Swapping side chains in a nanobody against a lasso peptide B2 protein

The target is the lasso peptide biosynthesis B2 protein from Brevundimonas: MEDLLRLAAEELLHPTSAPDDRIPPPALPSARLPAPPPIRPTLRDVATFAVIWIDAVRRRPTLLELSHRYARRAGRRSDPEALAARVEVFRQLLPLAPWTGACLLQAELLLRFVNAAGLDADWVFGVRTFPFLAHCWLQNGDQCVSEAPETLTVYRPILVI

The starting nanobody, numbered sequentially rather than by an antibody scheme: QVQLVESGGGSVQAGGSLRLSCAASGVIDDIFAMGWFRQAPGKQREFVAAIIILAGSTYYADSVKGRFTITRDNAKNTMYLQMDSLKPEDTAVYYCNAMTFTRFYGQEDYWGQGTQVTVSS

A model of the two together, with the target as the first chain:
């Protein structure tokens, strides 16, 4: 019984085509960012996060609108140490928000927060089987940005925006 | 909220063809993927085919590869399943599925009513 459901879901993960005009999705990231330095948010960081959060919760974009807003052409690489520091500040600020939604919102908030510091990351969507679930995350080449590599091992990347 | 309306089921002889349709309405711009599942009597529901809306990529169960083709008409917000070289083993109720992906609620699934496909020997 479970074997048939597993087989059906695993077949979903074997693509038969990719769009000609899209960047292929990257490989699943397996590395970590460097350990961040001991760092605390500044008042500027708090203000930046607040503006990003307020704007994000006021807007109600559809998935399609998000894909157009954040469409990019290249897998740019950011300096891993700078990115790690910025991500650590975000990690400390996120629990202070009243509501942070699901992975799509949290990825958007993080992407905007690192963009405010002149950094970037790829926004990747993937799927898993048993149960069938979609998920999204940020990565910097082979490095996980938004979460640990262990949490992503069950997913297969299918789209980068 | 997404609503799905299926059509195109019926009976054919083995080797024949059918085309299933699934029209989507409501907040369709939240749809991440659409697909088809089927359930034969006494068996569990199984995956048949899917299309990832933003990527355009398609996926098929091994049992239907080369015989079935999933496509989407963006203008009509309608997904199709072209079923060729049908076999008696393809007999089932076919269900349309849409998966939405939103910032606040994540993944939600929507299902059509099902349409019967019967393939005679």
């Amino acid at each position: 019984m479970e074997d048939l459901l597993r087989l059906a879901a695993e077949e979903l993960l074997h693509p038969t085509s990719a769009p000609d005009d899209r960047i292929p999705p990257p490989a699943l990231p397996s590395a970590r960012l460097p350990a961040p330095p001991p760092i605390r948010p500044t008042l500027r960081d708090v203000a930046t996060f607040a503006v990003i959060w307020i704007d994000a919760v006021r807007r109600r974009p559809t998935l399609l609108e998000l894909s157009h807003r954040y469409a990019r052409r290249a897998g740019r690489r950011s300096d891993p140490e700078a990115l790690a520091a910025r991500v650590e500040v975000f990690r400390q600020l996120l629990p202070l928000a009243p509501w942070t939604g699901a992975c799509l919102l949290q990825a958007e908030l993080l992407l905007r927060f690192v963009n405010a510091a002149g950094l970037d990351a790829d926004w990747v969507f993937g799927v898993r089987t048993f149960p069938f679930l979609a998920h999204c995350w940020l990565q910097n080449g082979d490095q996980c940005v938004s979460e640990a590599p262990e949490t992503l091992t069950v997913y297969r990347p299918i789209l980068v925006i | 909220q997404v609503q799905l309306v299926e059509s195109g089921g019926g009976s054919v002889q083995a080797g024949g063809s059918l085309r299933l349709s699934c029209a989507a309405s409501g907040v369709i711009d939240d749809i991440f993927a659409m697909g088809w599942f089927r359930q034969a009597p006494g068996k569990q529901r199984e995956f048949v085919a899917a299309i990832i809306i933003l990527a355009g990529s398609t996926y098929y169960a091994d049992s239907v590869k080369g015989r079935f083709t999933i496509t989407r008409d963006n203008a009509k917000n309608t997904m199709y399943l072209q079923m060729d070289s049908l076999k008696p083993e393809d007999t089932a109720v076919y269900y349309c599925n849409a998966m939405t992906f939103t910032r606040f609620y994540g993944q939600e699934d929507y299902w059509g009513q099902g349409t019967q496909v019967t393939v005679s020997s």

All structures and binding effects here are computed estimates, untested by experiment.

1. Judge the D30S, F104L candidate: does predicted binding drop from the starting baseline? Prediction: yes, it drops. The binder's Phe104 rests against target Arg60, Trp99 and Leu105, whereas leucine only grazes the target. Binder Ser30 also loses aspartate's hydrogen bond to the target's Leu63 backbone. Either loss could matter.

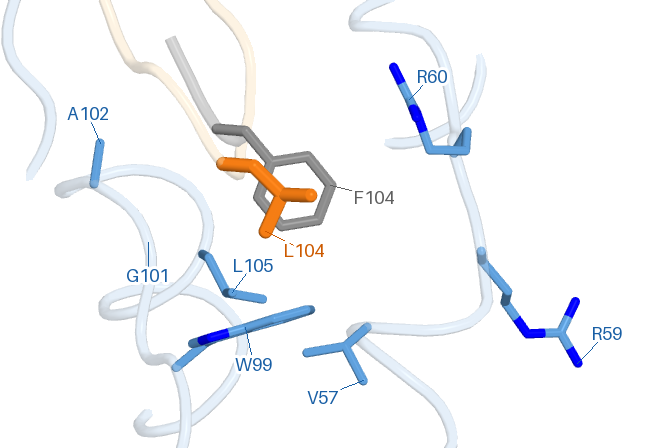
F104L near target Arg60, Trp99 and Leu105, with the old side chain gray, the new one orange and target residues blue. Dashes in these pictures mark polar contacts in a single prediction; the text follows the consensus of the predictions, so the two can differ.

2. Is the D30S, T102D, R103Y candidate a stronger binder than the baseline? Prediction: yes, stronger, and it becomes the baseline. In CDR3, binder Arg103 pairs with target Glu108 but sits near the positive Arg59. Tyrosine hydrogen-bonds to Glu108 without that repulsion and adds packing on target Ala56 and Arg60. It plausibly drives the gain, since binder Ser30 and Asp102 make only faint contact.

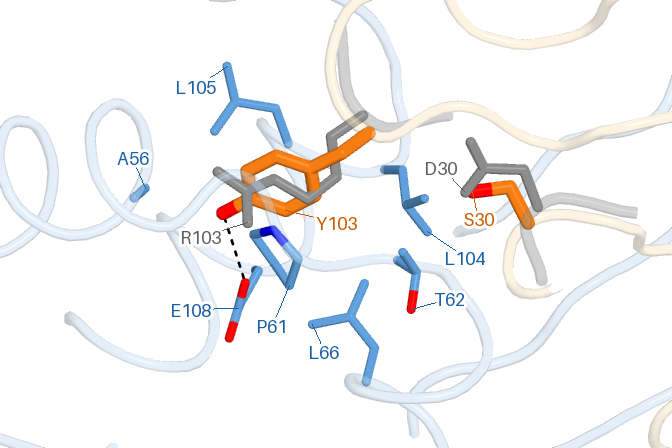
R103Y and D30S with target Ala56, Thr62, Leu105 and Glu108.

3. True or false: F32K with Y59M weakens binding. Prediction: true, by a wide margin, and no reliable pose emerges. In CDR1, binder Phe32 lies against target Leu63, Phe125, Ala134 and Ile158, a greasy patch that probably rejects lysine's charge. Replacing binder Tyr59, which touches target Leu12 and Pro15, may contribute.

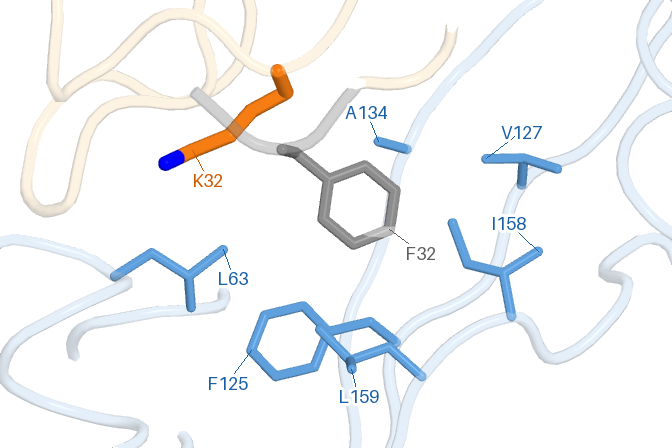
F32K near target Leu63, Phe125 and Ile158.

4. Judge T100V with F101M: does binding drop? Prediction: no, it climbs, and both swaps join the baseline. Binder Met101 keeps phenylalanine's contacts with target Phe125, Ala134 and His135, trading Cys103 for Leu104. Its flexible chain may fit this pocket better. Binder position 100 has no stable contact either way, while Ser30 gains a hydrogen bond to the target's Leu63 backbone.

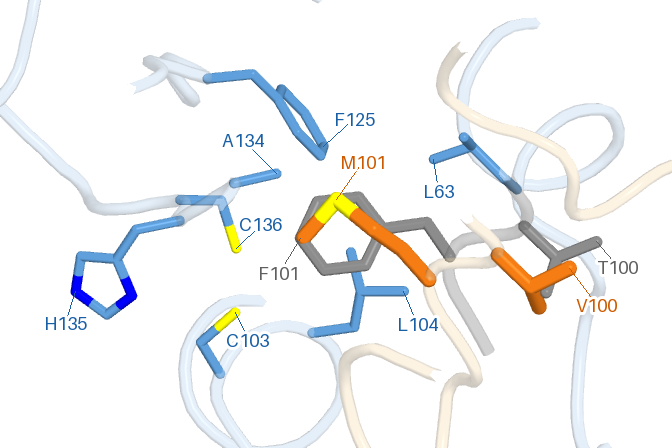
F101M and T100V with target Leu104, Phe125, Ala134 and His135.

5. Is the L54P, Y59N, Y103K candidate a stronger binder? Prediction: no, far weaker. Binder Lys103 forms a salt bridge with target Glu108 but lacks tyrosine's packing on Pro61 and Leu66. In CDR2, Pro54 gives up leucine's hold on target Leu63 and Ser67, and binder Asn59 makes little contact. The pose moves, so the cause is hard to place.

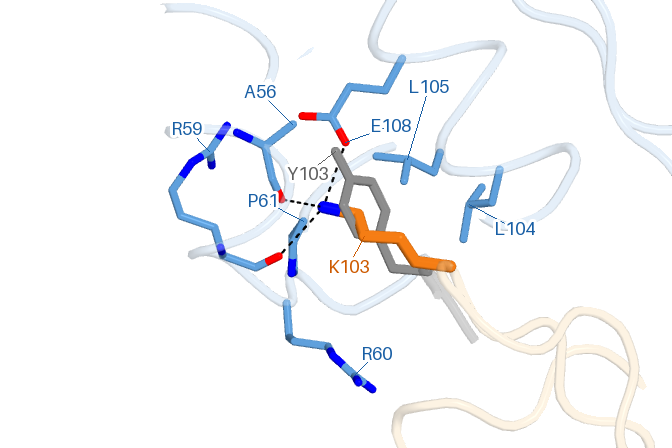
Y103K near target Ala56, Arg59 and Glu108.

6. True or false: M99L, Y103P and F104Y together weaken binding. Prediction: true, greatly. Binder Pro103 retains target Leu104 and Leu105 but loses the rest of tyrosine's pocket, including the Glu108 hydrogen bond. Binder Leu99 loses methionine's packing on target Phe132 and Leu133. These losses probably outweigh binder Tyr104's new hydrogen bond to the target's Val57 backbone.

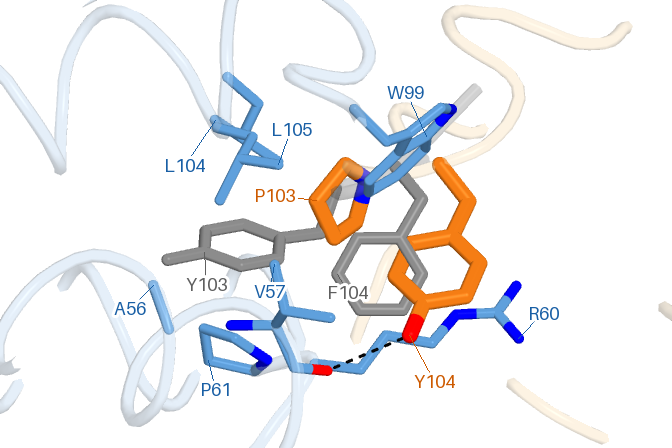
Y103P and F104Y near target Val57, Arg60, Trp99 and Leu105.

7. Judge the A50Y, L54Y, F104S candidate: does binding drop? Prediction: yes, it drops. Binder Ser104 keeps target Trp99 but loses Val57 and Arg60, a plausible cost of shrinking the side chain. Binder Tyr54 adds hydrogen bonds involving target Arg22 and Leu64, apparently without compensating. Binder position 50 still has no lasting contact.

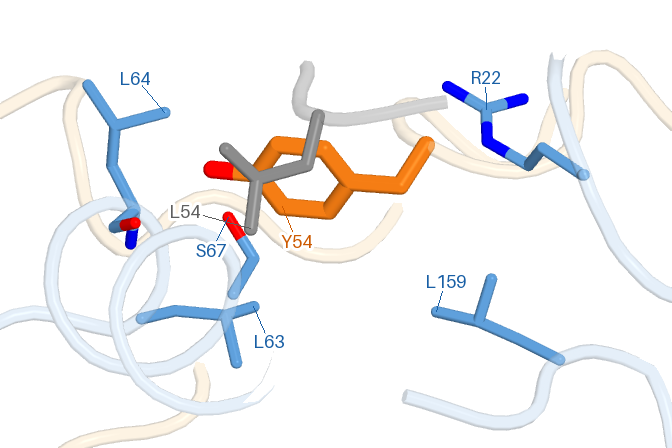
L54Y near target Arg22, Leu63, Leu64 and Leu159.

8. Does I52Y with F104V make a stronger binder? Prediction: no, about equivalent, and the baseline stays. Binder Tyr52 reaches beyond target Ile158 to Val127 and Phe132, while binder Val104 keeps Arg60 and Trp99 but loses Val57. Gain and loss may cancel, although a shifted pose complicates that reading.

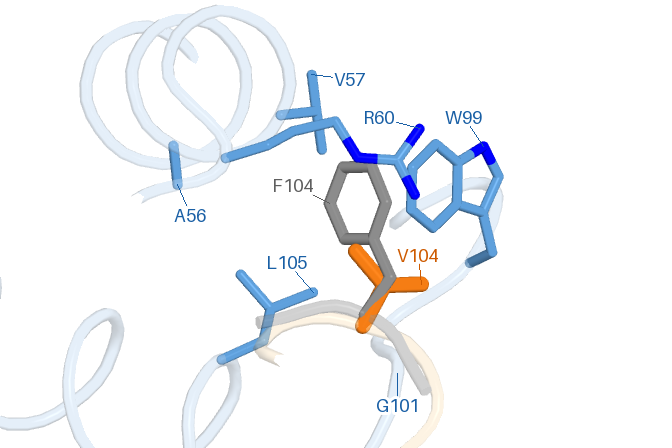
F104V near target Val57, Arg60 and Trp99.

9. True or false: S30D, F104Y and Q107S together weaken binding. Prediction: false; binding barely shifts, and the baseline stands. Binder Tyr104 preserves phenylalanine's packing and hydrogen-bonds to the target's Val57 backbone. Binder Ser107, like glutamine, bonds to the backbone of target Ala134, and binder Asp30 adds contact with target Thr62. Keeping the main contacts may explain the tie.

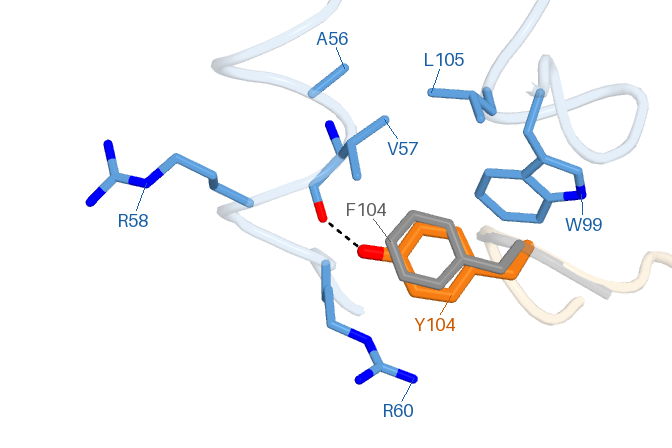
F104Y near target Val57, Arg60 and Trp99.

10. Judge the F32L, A33M, A55S candidate: does binding drop? Prediction: no, it climbs, and all three swaps enter the baseline. Binder Leu32 holds target Leu63, Phe125 and Ile158 while releasing Val127 and Ala134. Binder Met33 reaches target Phe132, which alanine did not, and the framework's Phe37 joins it. Covering that aromatic ring may supply the gain, since binder position 55 remains in faint contact.

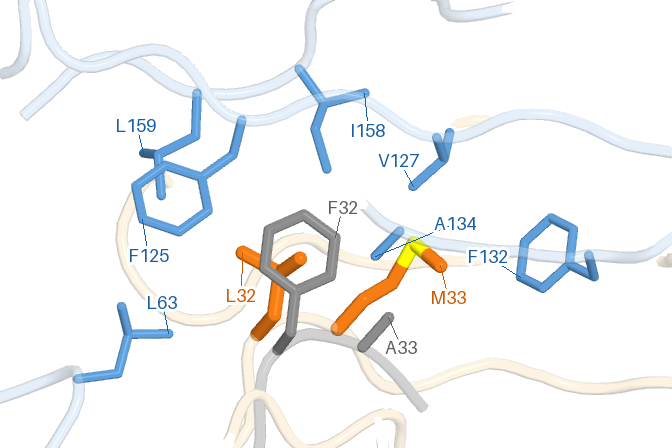
F32L and A33M near target Leu63, Phe125, Phe132 and Ile158.

11. Is the S30D, Y103P candidate a stronger binder? Prediction: no, weaker. Binder Pro103 again forfeits packing on target Pro61 and Leu66 and the bond to Glu108, and binder Asp102 loses its salt bridge to target Arg60. Proline is the likelier cause, because binder Asp30 keeps serine's hydrogen bond and appears tolerated in candidate 9.

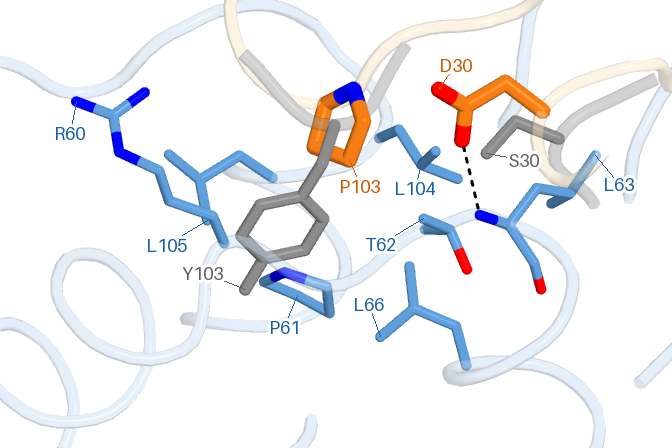
Y103P and S30D near target Pro61, Thr62, Leu63 and Leu66.

12. True or false: S30F with Y59A weakens binding. Prediction: true, severely. Binder Phe30 touches target Arg60 and Thr62 but cannot make serine's hydrogen bond to Leu63, and neighboring Asp29 loses its grip on target Leu64. Binder position 59 leaves target Arg156 and Ile158 for Glu11 and Leu12. Both CDR1 and CDR2 seem to lose anchoring.

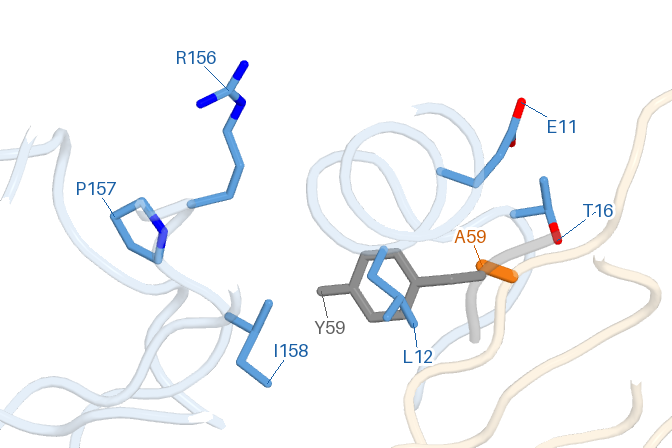
Y59A near target Glu11, Leu12, Arg156 and Ile158.

13. Judge the S30N, S55K, Y59I candidate: does binding drop? Prediction: yes, it drops. Binder Asn30 keeps the bond to target Leu63, and binder Lys55 meets target Asp20. But the pose changes: binder Ile59 lies on target Leu4 and Leu7 instead of Arg156 and Ile158, and binder Leu32 leaves target Phe125. That lost packing may be the cost.

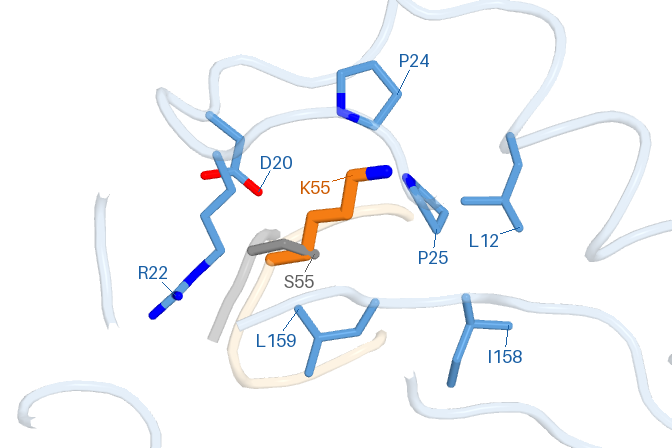
S55K near target Asp20, Arg22 and Leu159.

14. Does M101F with Y103R, restoring two starting residues, make a stronger binder? Prediction: no, weaker. Binder Phe101 adds target Cys103 and Cys136 to methionine's contacts. Binder Arg103 regains the Glu108 salt bridge but loses packing on target Ala56, Arg60 and Leu66. Filling that pocket may matter more than pairing charges, though neither swap is tested alone.

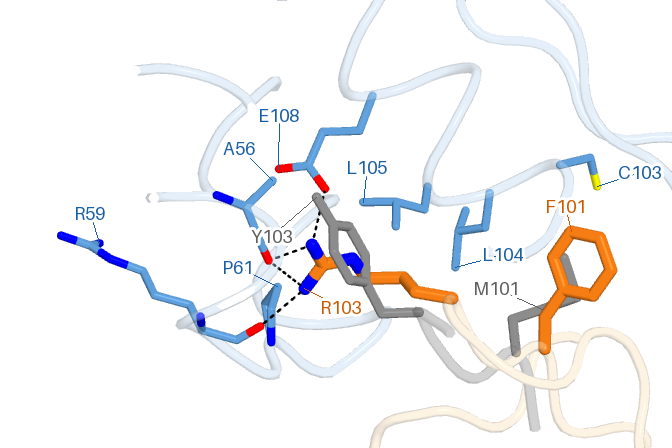
Y103R and M101F near target Cys103, Leu104 and Glu108.

15. True or false: S30D, M99G and Y103E together weaken binding. Prediction: true, it weakens. Binder Glu103 puts a negative charge beside target Glu108, likely turning tyrosine's hydrogen bond into repulsion. Binder Gly99 has no side chain to replace methionine on target Phe132 and Ala134. Binder Asp30 keeps the bond to target Leu63.

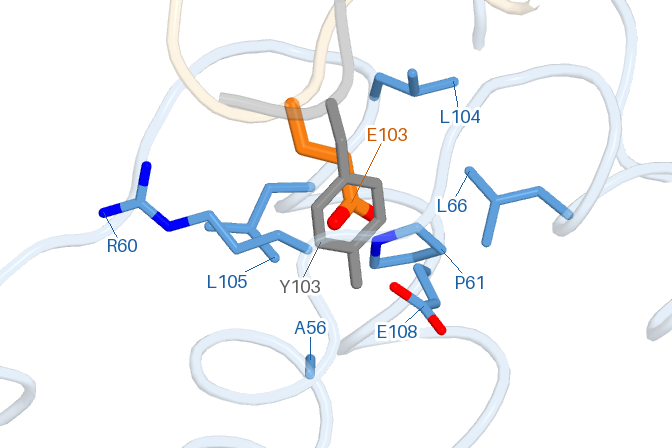
Y103E near target Leu66, Leu105 and Glu108.

16. Judge F104Y with Q107M: does binding drop? Prediction: no, it holds steady, and neither swap is kept. Binder Tyr104 again bonds to the target's Val57 backbone and now also touches Arg59 and Leu105. Binder Met107 packs against target Leu133 and Ala134 but lacks glutamine's hydrogen bonds to that stretch of backbone. The changes may offset each other.

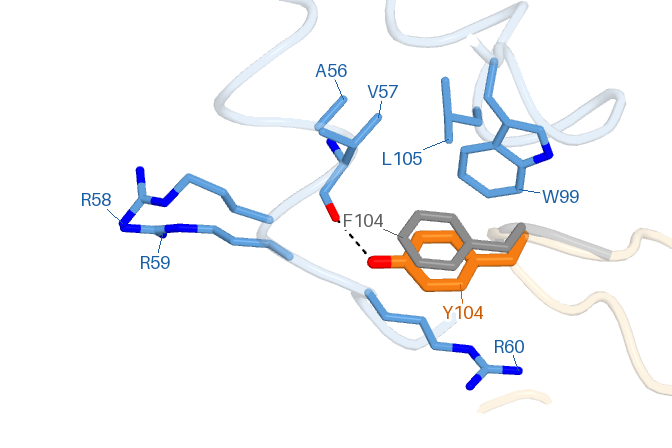
F104Y near target Val57, Arg59, Trp99 and Leu105.

17. Is the I31A, S55F, Y105V candidate a stronger binder? Prediction: no, weaker. Binder Phe55 gains packing along target Arg22 to Pro25, which serine lacked, but binder Ile52 loses target Leu159 and binder Leu54 loses target Ser67. The bulky ring may disturb its CDR2 neighbors. Binder positions 31 and 105 only brush the target before and after.

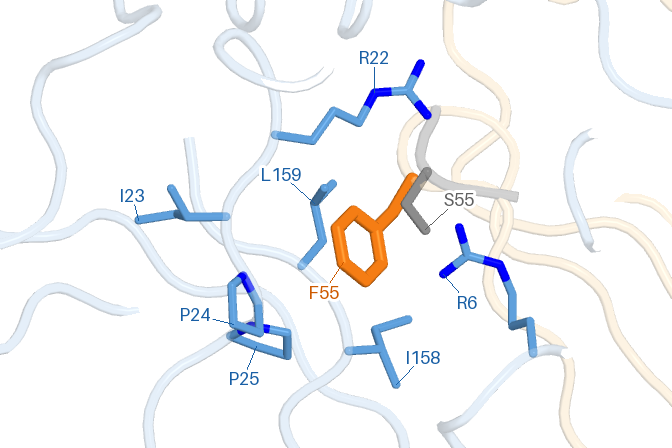
S55F near target Arg22, Ile23, Pro24 and Pro25, with the old binder laid onto the new pose.

The best design is candidate 10, which carries D30S, F32L, A33M, A55S, T100V, F101M, T102D and R103Y. It has a confidently modeled interface and is predicted to bind far better than the start: QVQLVESGGGSVQAGGSLRLSCAASGVIDSILMMGWFRQAPGKQREFVAAIIILSGSTYYADSVKGRFTITRDNAKNTMYLQMDSLKPEDTAVYYCNAMVMDYFYGQEDYWGQGTQVTVSS

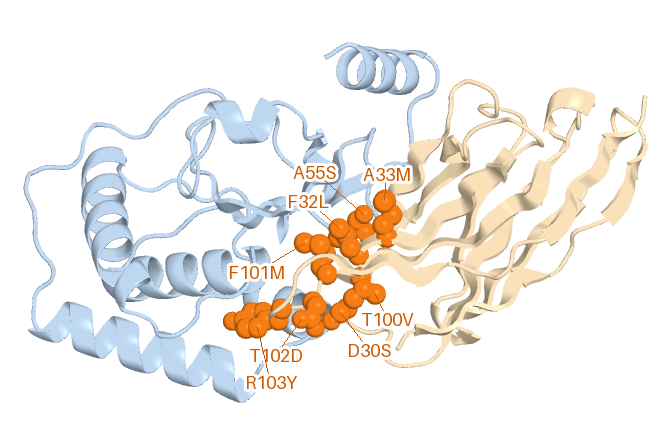
The final complex, with the target pale blue, the binder pale orange and side chains that differ from the start as orange spheres.

The predictions favor broad nonpolar packing secured by a few polar bonds, though swaps come in groups and individual preferences are inferred. In CDR3, they favor Tyr103 filling the pocket by target Pro61, Leu66 and Leu105 while bonding to Glu108, Met101 against target Phe125 and His135, and Asp102 paired with target Arg60. Binder position 104 suits phenylalanine or tyrosine against target Arg60 and Trp99, with valine tolerated in one combination.

Elsewhere in the binder, they favor Leu32, Ile52 and Leu54 on the patch formed by target Leu63, Ile158 and Leu159, Met33 and Met99 on target Phe132, and Tyr59 by target Arg156. A small hydrogen-bonding residue suits binder position 30, beside Asp29's backbone bonds to target Leu63 and Leu64. The predictions argue against charge at binder position 32, proline or charge at 103, large side chains at 30 or 55, and shrinking Tyr59 or Met99.